User: An arginine on a helix of the glutaredoxin domain-containing protein from Mycobacteriales is modelled against my nanobody's CDR1 loop, touching a tyrosine and sharing a backbone hydrogen bond with an alanine. I want to understand the interface around it.

The target is: MTITLYTQPGCGGCIFAAKDLRRTGVPFTERNVRADEAAAETVQRLYQEHRDPGVVPETPVIVIDGQVFFGAVELHAYLRELGRESAA

The starting nanobody is: QVQLQESGGGLVQPGGSLRLSCAASGFPFDLYAMSWVRQAPGEGREWVSSIDLLGFNTYYADSVKGRFTIARDNVKNTLYLLMDSLKSDDTAVYYCARHDGGEDRGSFDYWGQGTQVTVSS

Folding the sequences together gives this model.
Amino acid sequence: MTITLYTQPGCGGCIFAAKDLRRTGVPFTERNVRADEAAAETVQRLYQEHRDPGVVPETPVIVIDGQVFFGAVELHAYLRELGRESAA
Amino acid sequence: QVQLQESGGGLVQPGGSLRLSCAASGFPFDLYAMSWVRQAPGEGREWVSSIDLLGFNTYYADSVKGRFTIARDNVKNTLYLLMDSLKSDDTAVYYCARHDGGEDRGSFDYWGQGTQVTVSS
Repeated sequence: MTITLYTQPGCGGCIFAAKDLRRTGVPFTERNVRADEAAAETVQRLYQEHRDPGVVPETPVIVIDGQVFFGAVELHAYLRELGRESAA
Repeated sequence: QVQLQESGGGLVQPGGSLRLSCAASGFPFDLYAMSWVRQAPGEGREWVSSIDLLGFNTYYADSVKGRFTIARDNVKNTLYLLMDSLKSDDTAVYYCARHDGGEDRGSFDYWGQGTQVTVSS
């Protein structure tokens, strides 16, 4: 399982997403879009590929094994579903 | 509300084995990394082992590597510690602990009451 969390300073949702991932114990890589131009370009591209035109890119963005989640709420919903599938 | 109840401790001879269990309730167990932490008489708490929400990534203190195995059953909401090749230095109260998402493995928000493991000749 490969997890990348795209963040920026001052992002409340990023704090929630990071805590949610740490709570699971699964390792992840954090990329700060303000310090890493390639990370910023990736977030832009992911929005262009997965969201309607005109939607303004925001952080956090989480990529788990190639699947993309926009915002901490989508991430949390996925983690709950992943846990349920594991228990089934 | 959140409850963690350890069991399976006891008196065992050096070289012996024990299996500890921790029954979890009151929270979505399958969303949390879990740990075993121990406390010997007169000492601080020492982290022993951790396991991720799926049971895929496991971590061990150097003092227990190769002897202890952490496992979980997300159907039964139960955490386990299989202890082999026990030594007198393993004598402690063993606690089940839930991770709170802090930046280090010493960041837990709930603990059980503990189960006593005594290794004596």

Advisor: That is target Arg23. In the model, the nanobody's three CDR loops gather around target residues Arg22 to Pro27, and the nanobody also meets a helix bearing Leu79 to Ser86. Numbering is sequential along each chain and follows no antibody scheme. All structures and effects discussed here come from computation, with no experimental measurement behind them. Each candidate is compared with the baseline, meaning the best design up to that point.

User: Does p.Gly101Trp impair binding of this nanobody to the target?

Advisor: Yes, binding is predicted to be impaired. Binder Gly101, in CDR3, hydrogen-bonds through its backbone to target Arg22. With tryptophan there, the nanobody cannot be placed reliably, so its new contacts are unknown. Glycine takes up very little room, and a bulky ring may keep the loop from approaching the helix. The starting design remains the baseline.

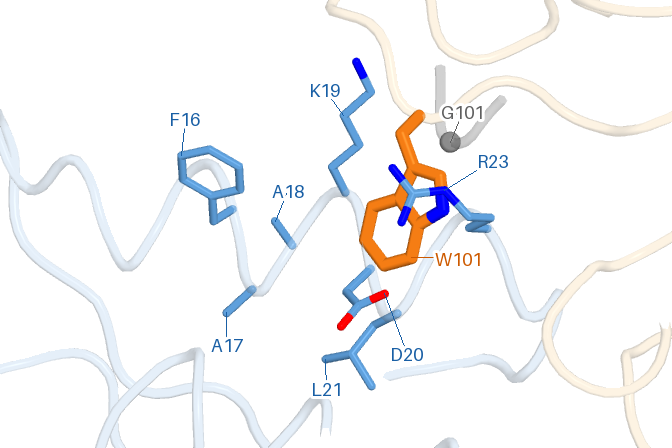
The p.Gly101Trp candidate is overlaid on the baseline pose near target Lys19, Asp20 and Arg23, with the old residue in gray, the new side chain in orange and target residues in blue. In every panel, a dashed line is a polar contact in that particular model; the discussion ignores those that don't recur across predictions.

User: What happens to binding if we go with p.Tyr59Phe?

Advisor: Nothing really; predicted binding is roughly unchanged. Binder Tyr59, in CDR2, only grazes target Gly25 and Pro27. Phenylalanine keeps the ring and drops the hydroxyl, which suggests the hydroxyl adds little here, although this candidate's placement is uncertain. The baseline keeps tyrosine.

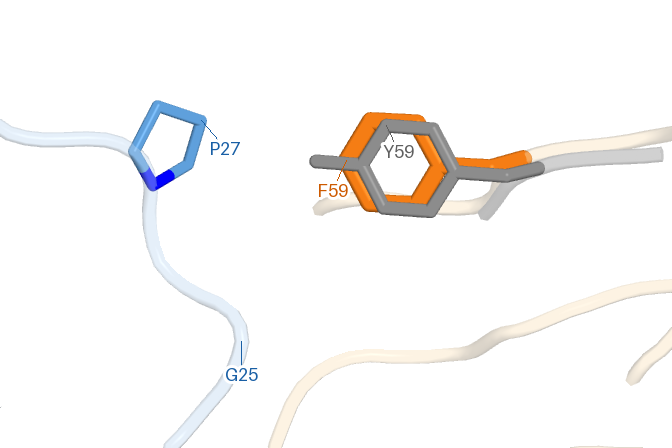
The p.Tyr59Phe mutation is shown with target Gly25 and Pro27.

User: Would the p.Asp30Ser candidate be preferred over the baseline for engaging the target?

Advisor: Yes, it is predicted to bind better. Binder Asp30, in CDR1, rests against target Gly83. Serine keeps that contact and adds a hydrogen bond to the Gly83 backbone. A glycine leaves the helix backbone relatively exposed, and serine's hydroxyl can donate a hydrogen bond where a charged aspartate cannot, which plausibly explains the gain. Ser30 joins the baseline.

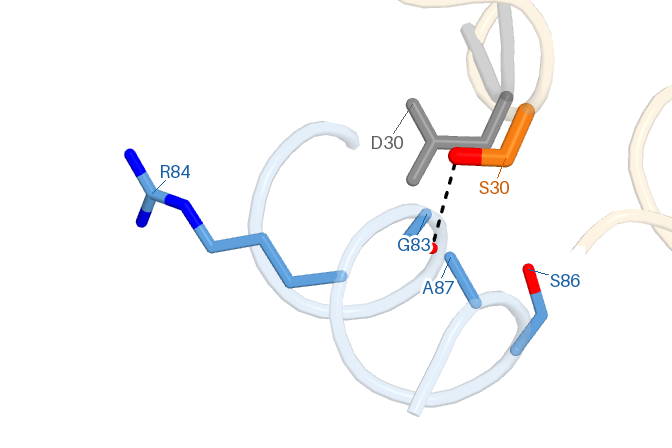
The p.Asp30Ser mutation is shown beside target Gly83, Arg84, Ser86 and Ala87.

User: Is p.Gly102Val likely to make the binder stickier toward the target?

Advisor: No, it is expected to be much less sticky. Like its neighbour in CDR3, binder Gly102 uses its backbone to hydrogen-bond with target Arg22. The valine candidate has no dependable modelled position. Glycine can adopt backbone angles that a branched residue resists, so valine may distort the loop or crowd the arginine. Gly102 stays.

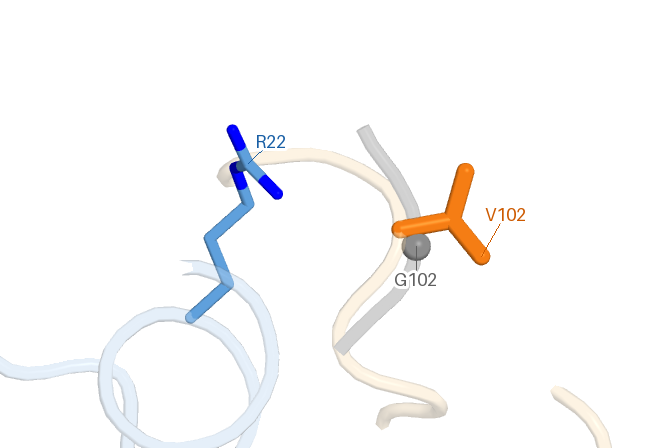
The p.Gly102Val mutation is shown with target Arg22.

User: Does p.Gly101Arg impair binding?

Advisor: Yes, predicted binding is severely impaired. The complex is too uncertain to tell whether the backbone bond from binder position 101 to target Arg22 survives. Arginine brings both bulk and positive charge toward a helix already carrying Lys19, Arg22 and Arg23. Since tryptophan also does worse, size is a likely problem, perhaps compounded here by repulsion. The baseline is unchanged.

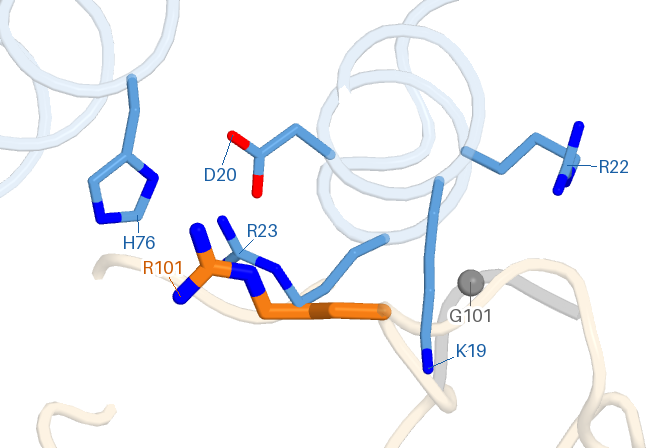
The p.Gly101Arg candidate is overlaid on the baseline pose near target Lys19, Asp20, Arg22, Arg23 and His76.

User: What happens to binding with p.Asp52Asn?

Advisor: Binding gets much weaker in the prediction. Binder Asp52, in CDR2, lies against target Gly25 and Val26, and no trustworthy arrangement emerges for asparagine. The two side chains are nearly the same size, so the negative charge or its hydrogen-bonding pattern may matter. Asp52 shows no charged partner on the target, however, and the contacts do not explain so large a loss. Aspartate is retained.

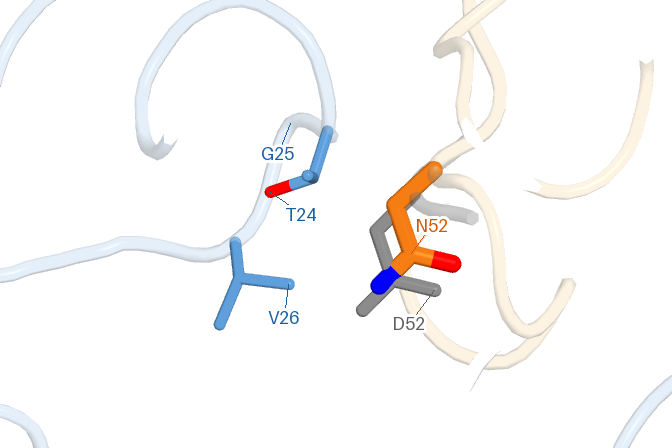
The p.Asp52Asn mutation is shown beside target Thr24, Gly25 and Val26.

User: Would p.Leu53Tyr be preferred over the baseline?

Advisor: No, the baseline is predicted to bind far better. Binder Leu53, in CDR2, sits against target Thr24, and their backbones share a hydrogen bond. Tyrosine's contacts cannot be read with confidence. Nearby target Val26, Leu79 and Leu82 are hydrophobic, so one possibility is that its hydroxyl would be buried without a hydrogen-bonding partner. The mutation is set aside.

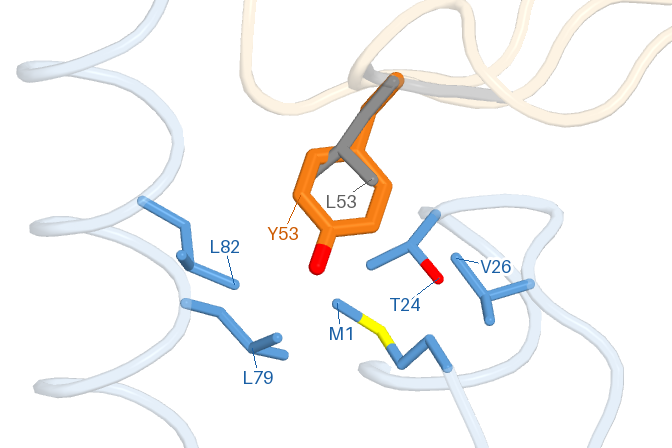
The p.Leu53Tyr candidate is overlaid on the baseline pose near target Thr24, Val26, Leu79 and Leu82.

User: Is p.Phe56Arg likely to make the binder stickier?

Advisor: Yes, it is predicted to be much stickier. Binder Phe56, in CDR2, has no consistent contact with the target, and arginine only brushes target Met1. That is too little to account for such a gain. A charged side chain may suit this peripheral position better than an oily ring, but that is conjecture. Arg56 is carried forward with Ser30.

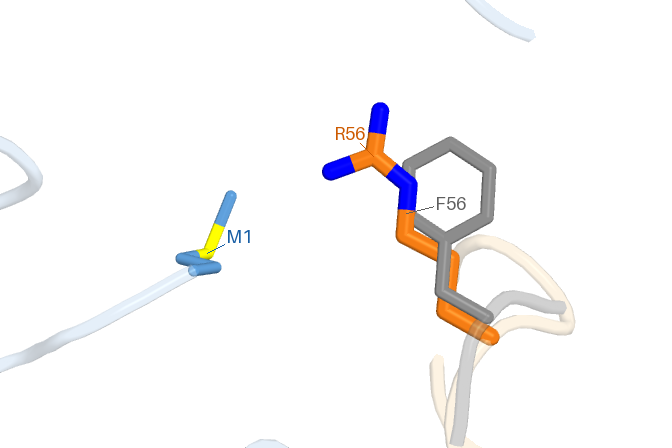
The p.Phe56Arg mutation is shown with target Met1.

User: Does p.Leu53Asp impair binding to the target?

Advisor: Yes, computed binding is greatly impaired. Binder Leu53 offers close contact and a backbone bond to target Thr24, whereas the aspartate candidate settles into no reliable position. Taking a carboxylate out of water and placing it beside hydrophobic residues such as target Val26 is costly, which is a likely reason. The baseline stands.

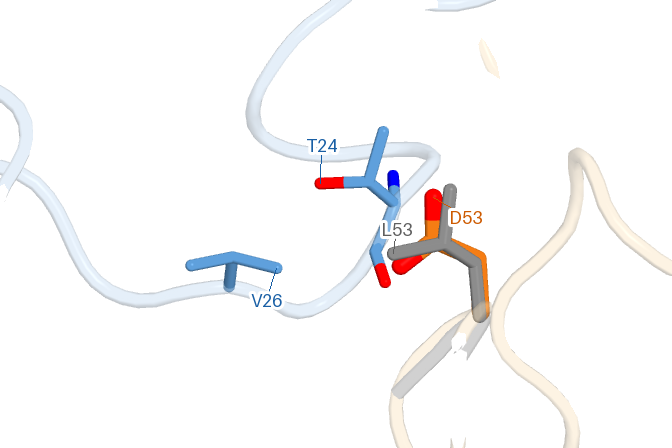
The p.Leu53Asp candidate is overlaid on the baseline pose beside target Thr24 and Val26.

User: What happens to binding if we go with p.Ser30Gly?

Advisor: Predicted binding gets weaker. Binder Ser30 touches target Gly83 and hydrogen-bonds to its backbone, while glycine loses the bond and hardly reaches that residue. Both aspartate and glycine trail serine, which points to the hydroxyl as the useful feature, beyond simply removing a charge. Ser30 is kept.

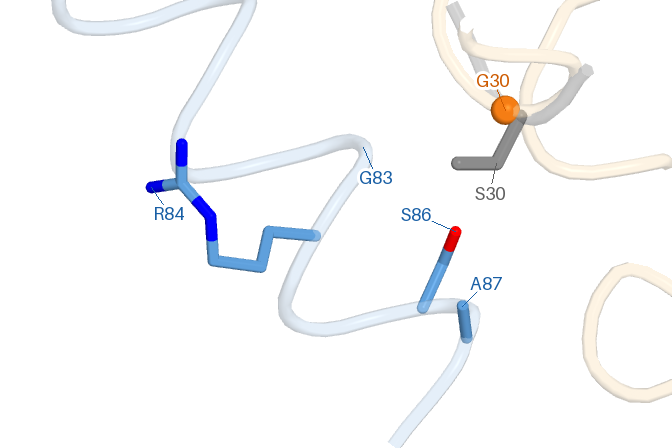
The p.Ser30Gly mutation is shown near target Gly83, Arg84, Ser86 and Ala87.

User: Would the p.Leu53Phe candidate be preferred over the baseline for engaging the target?

Advisor: Yes, it binds better according to the prediction. Binder Phe53 preserves leucine's contact and backbone bond with target Thr24, and also reaches Val26, Leu79, Leu82 and Gly83. The ring appears to fill a hydrophobic hollow between the two parts of the site. Tyrosine differs only by a hydroxyl, which supports the idea that its trouble comes from that polar tip. Phe53 enters the baseline.

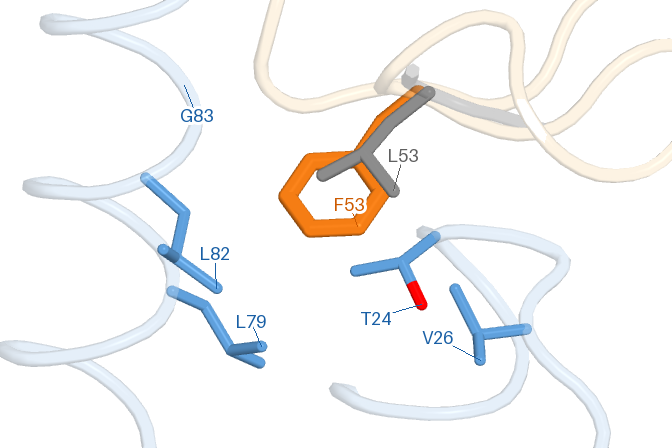
The p.Leu53Phe mutation is shown among target Thr24, Val26, Leu79, Leu82 and Gly83.

User: Is p.Asp52Arg likely to make the nanobody stickier?

Advisor: No, it is expected to be far less sticky. Binder Arg52 keeps aspartate's contacts with target Gly25 and Val26, adds one with Pro27 and hydrogen-bonds to the Gly25 backbone. But the nanobody shifts: its Ser30 loses the bond to target Gly83, its Phe53 leaves that same glycine, and its Ala33 no longer rests on target Thr24. Those losses seem to outweigh the local gains. As with asparagine, the missing carboxylate may also count. Asp52 stays.

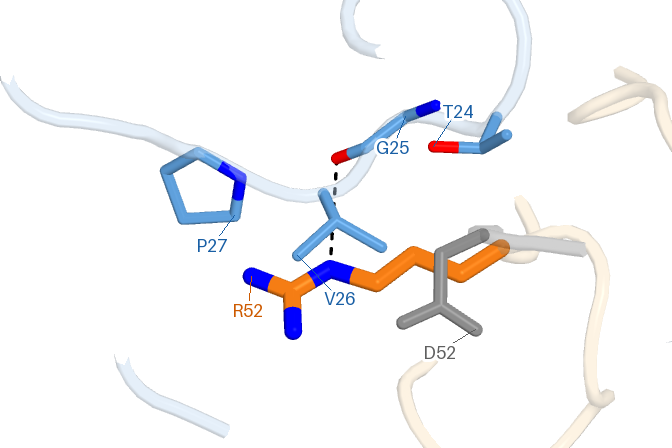
The p.Asp52Arg mutation is shown with target Thr24, Gly25, Val26 and Pro27.

User: Does p.Ala33Tyr impair binding?

Advisor: Yes, modelled binding suffers badly. Binder Ala33, in CDR1, pairs its backbone with that of target Arg23 and nestles against Thr24. The tyrosine candidate yields no credible arrangement. Backbone pairing requires a close approach, so there is probably room for a methyl group but not for a large ring. The baseline keeps alanine.

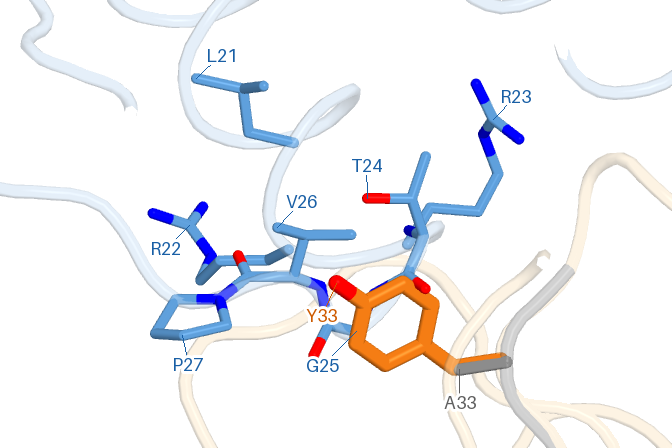
The p.Ala33Tyr candidate is overlaid on the baseline pose along target residues Leu21 to Pro27.

User: What happens to binding with p.Phe53Val?

Advisor: It is predicted to get much weaker. Binder Val53 retains the backbone bond and contact with target Thr24, but gives up Val26, Leu79, Leu82 and Gly83. Binder Ala33 also loses its contact with target Thr24. Being hydrophobic is apparently not enough, since the side chain must also reach across to the other helix. Phe53 remains.

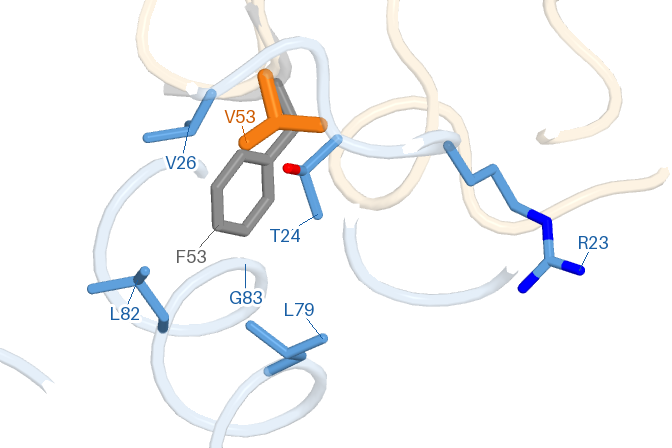
The p.Phe53Val mutation is shown with target Arg23, Thr24, Val26, Leu79, Leu82 and Gly83.

User: Would p.Tyr59Arg be preferred over the baseline?

Advisor: No; neither is predicted to bind better. In the current baseline, binder Tyr59 hydrogen-bonds to the backbone of target Gly25. Arginine makes no lasting target contact, while binder Asn57 gains one with target Pro27. The changes may offset each other, or the bond may be worth little, which would fit the neutral result with phenylalanine. Tyr59 is retained.

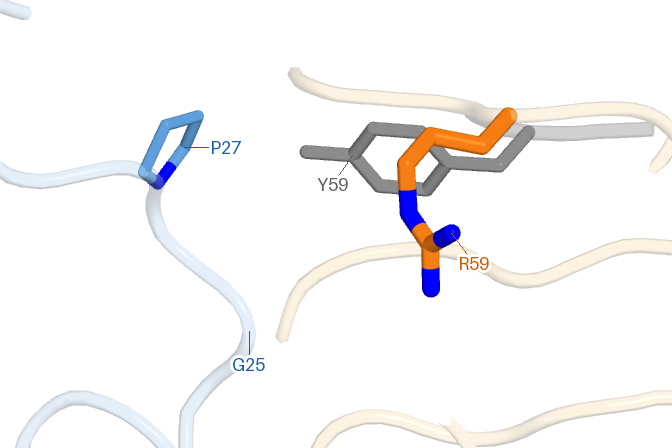
The p.Tyr59Arg mutation is shown near target Gly25 and Pro27.

User: Is p.Gly106Thr likely to make the binder stickier toward the target?

Advisor: No, predicted binding is about the same. Neither glycine nor threonine at this CDR3 position makes steady contact with the target. That probably explains why it accepts a side chain when binder Gly101 and Gly102 fare poorly with the ones tried. The mutation is not carried forward.

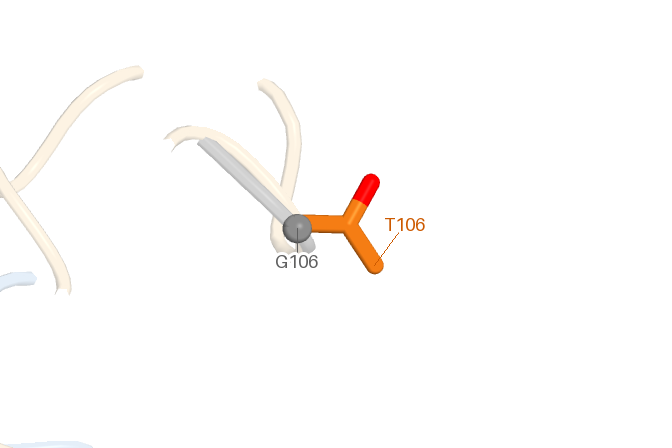
The p.Gly106Thr mutation is shown with no target residue close enough to draw.

User: Which design comes out best overall?

Advisor: The nanobody carrying p.Asp30Ser, p.Leu53Phe and p.Phe56Arg. It is predicted to bind far better than the starting design, and its interface is modelled with confidence.

Its sequence is: QVQLQESGGGLVQPGGSLRLSCAASGFPFSLYAMSWVRQAPGEGREWVSSIDFLGRNTYYADSVKGRFTIARDNVKNTLYLLMDSLKSDDTAVYYCARHDGGEDRGSFDYWGQGTQVTVSS

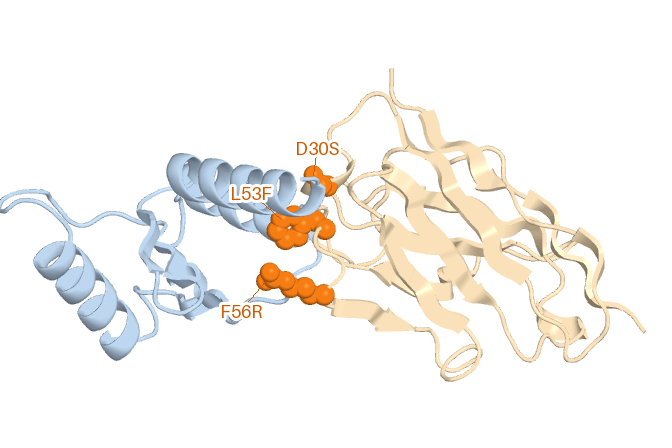
The whole final complex is shown with the target in pale blue, the binder in pale orange and the changed side chains, Ser30, Phe53 and Arg56, as orange spheres.

User: So what does this target want from a binder?

Advisor: The predictions favor a close backbone fit along target Arg22, Arg23 and Thr24. Binder Gly101 and Gly102 bond to the first, Leu31 and Ala33 to the second, and Phe53 to the third, with small residues preferred at 33, 101 and 102. They also favor a nonpolar aromatic ring at binder position 53, reaching target Val26, Leu79 and Leu82; a small hydrogen-bond donor at 30, facing target Gly83; and aspartate at 52. Arginine is preferred to phenylalanine at 56, for reasons the contacts leave open.

Binder Tyr32 on target Arg23, Leu54 on target Leu82, and framework Asn74 and Val75 near target Ser86 and Ala87 complete the modelled interface, though no candidate tests them. Binder positions 59 and 106 tolerate the substitutions tried. The predictions argue against bulk where the backbones meet, against a polar or short side chain at 53, and against replacing Asp52, even when the replacement makes more contacts of its own.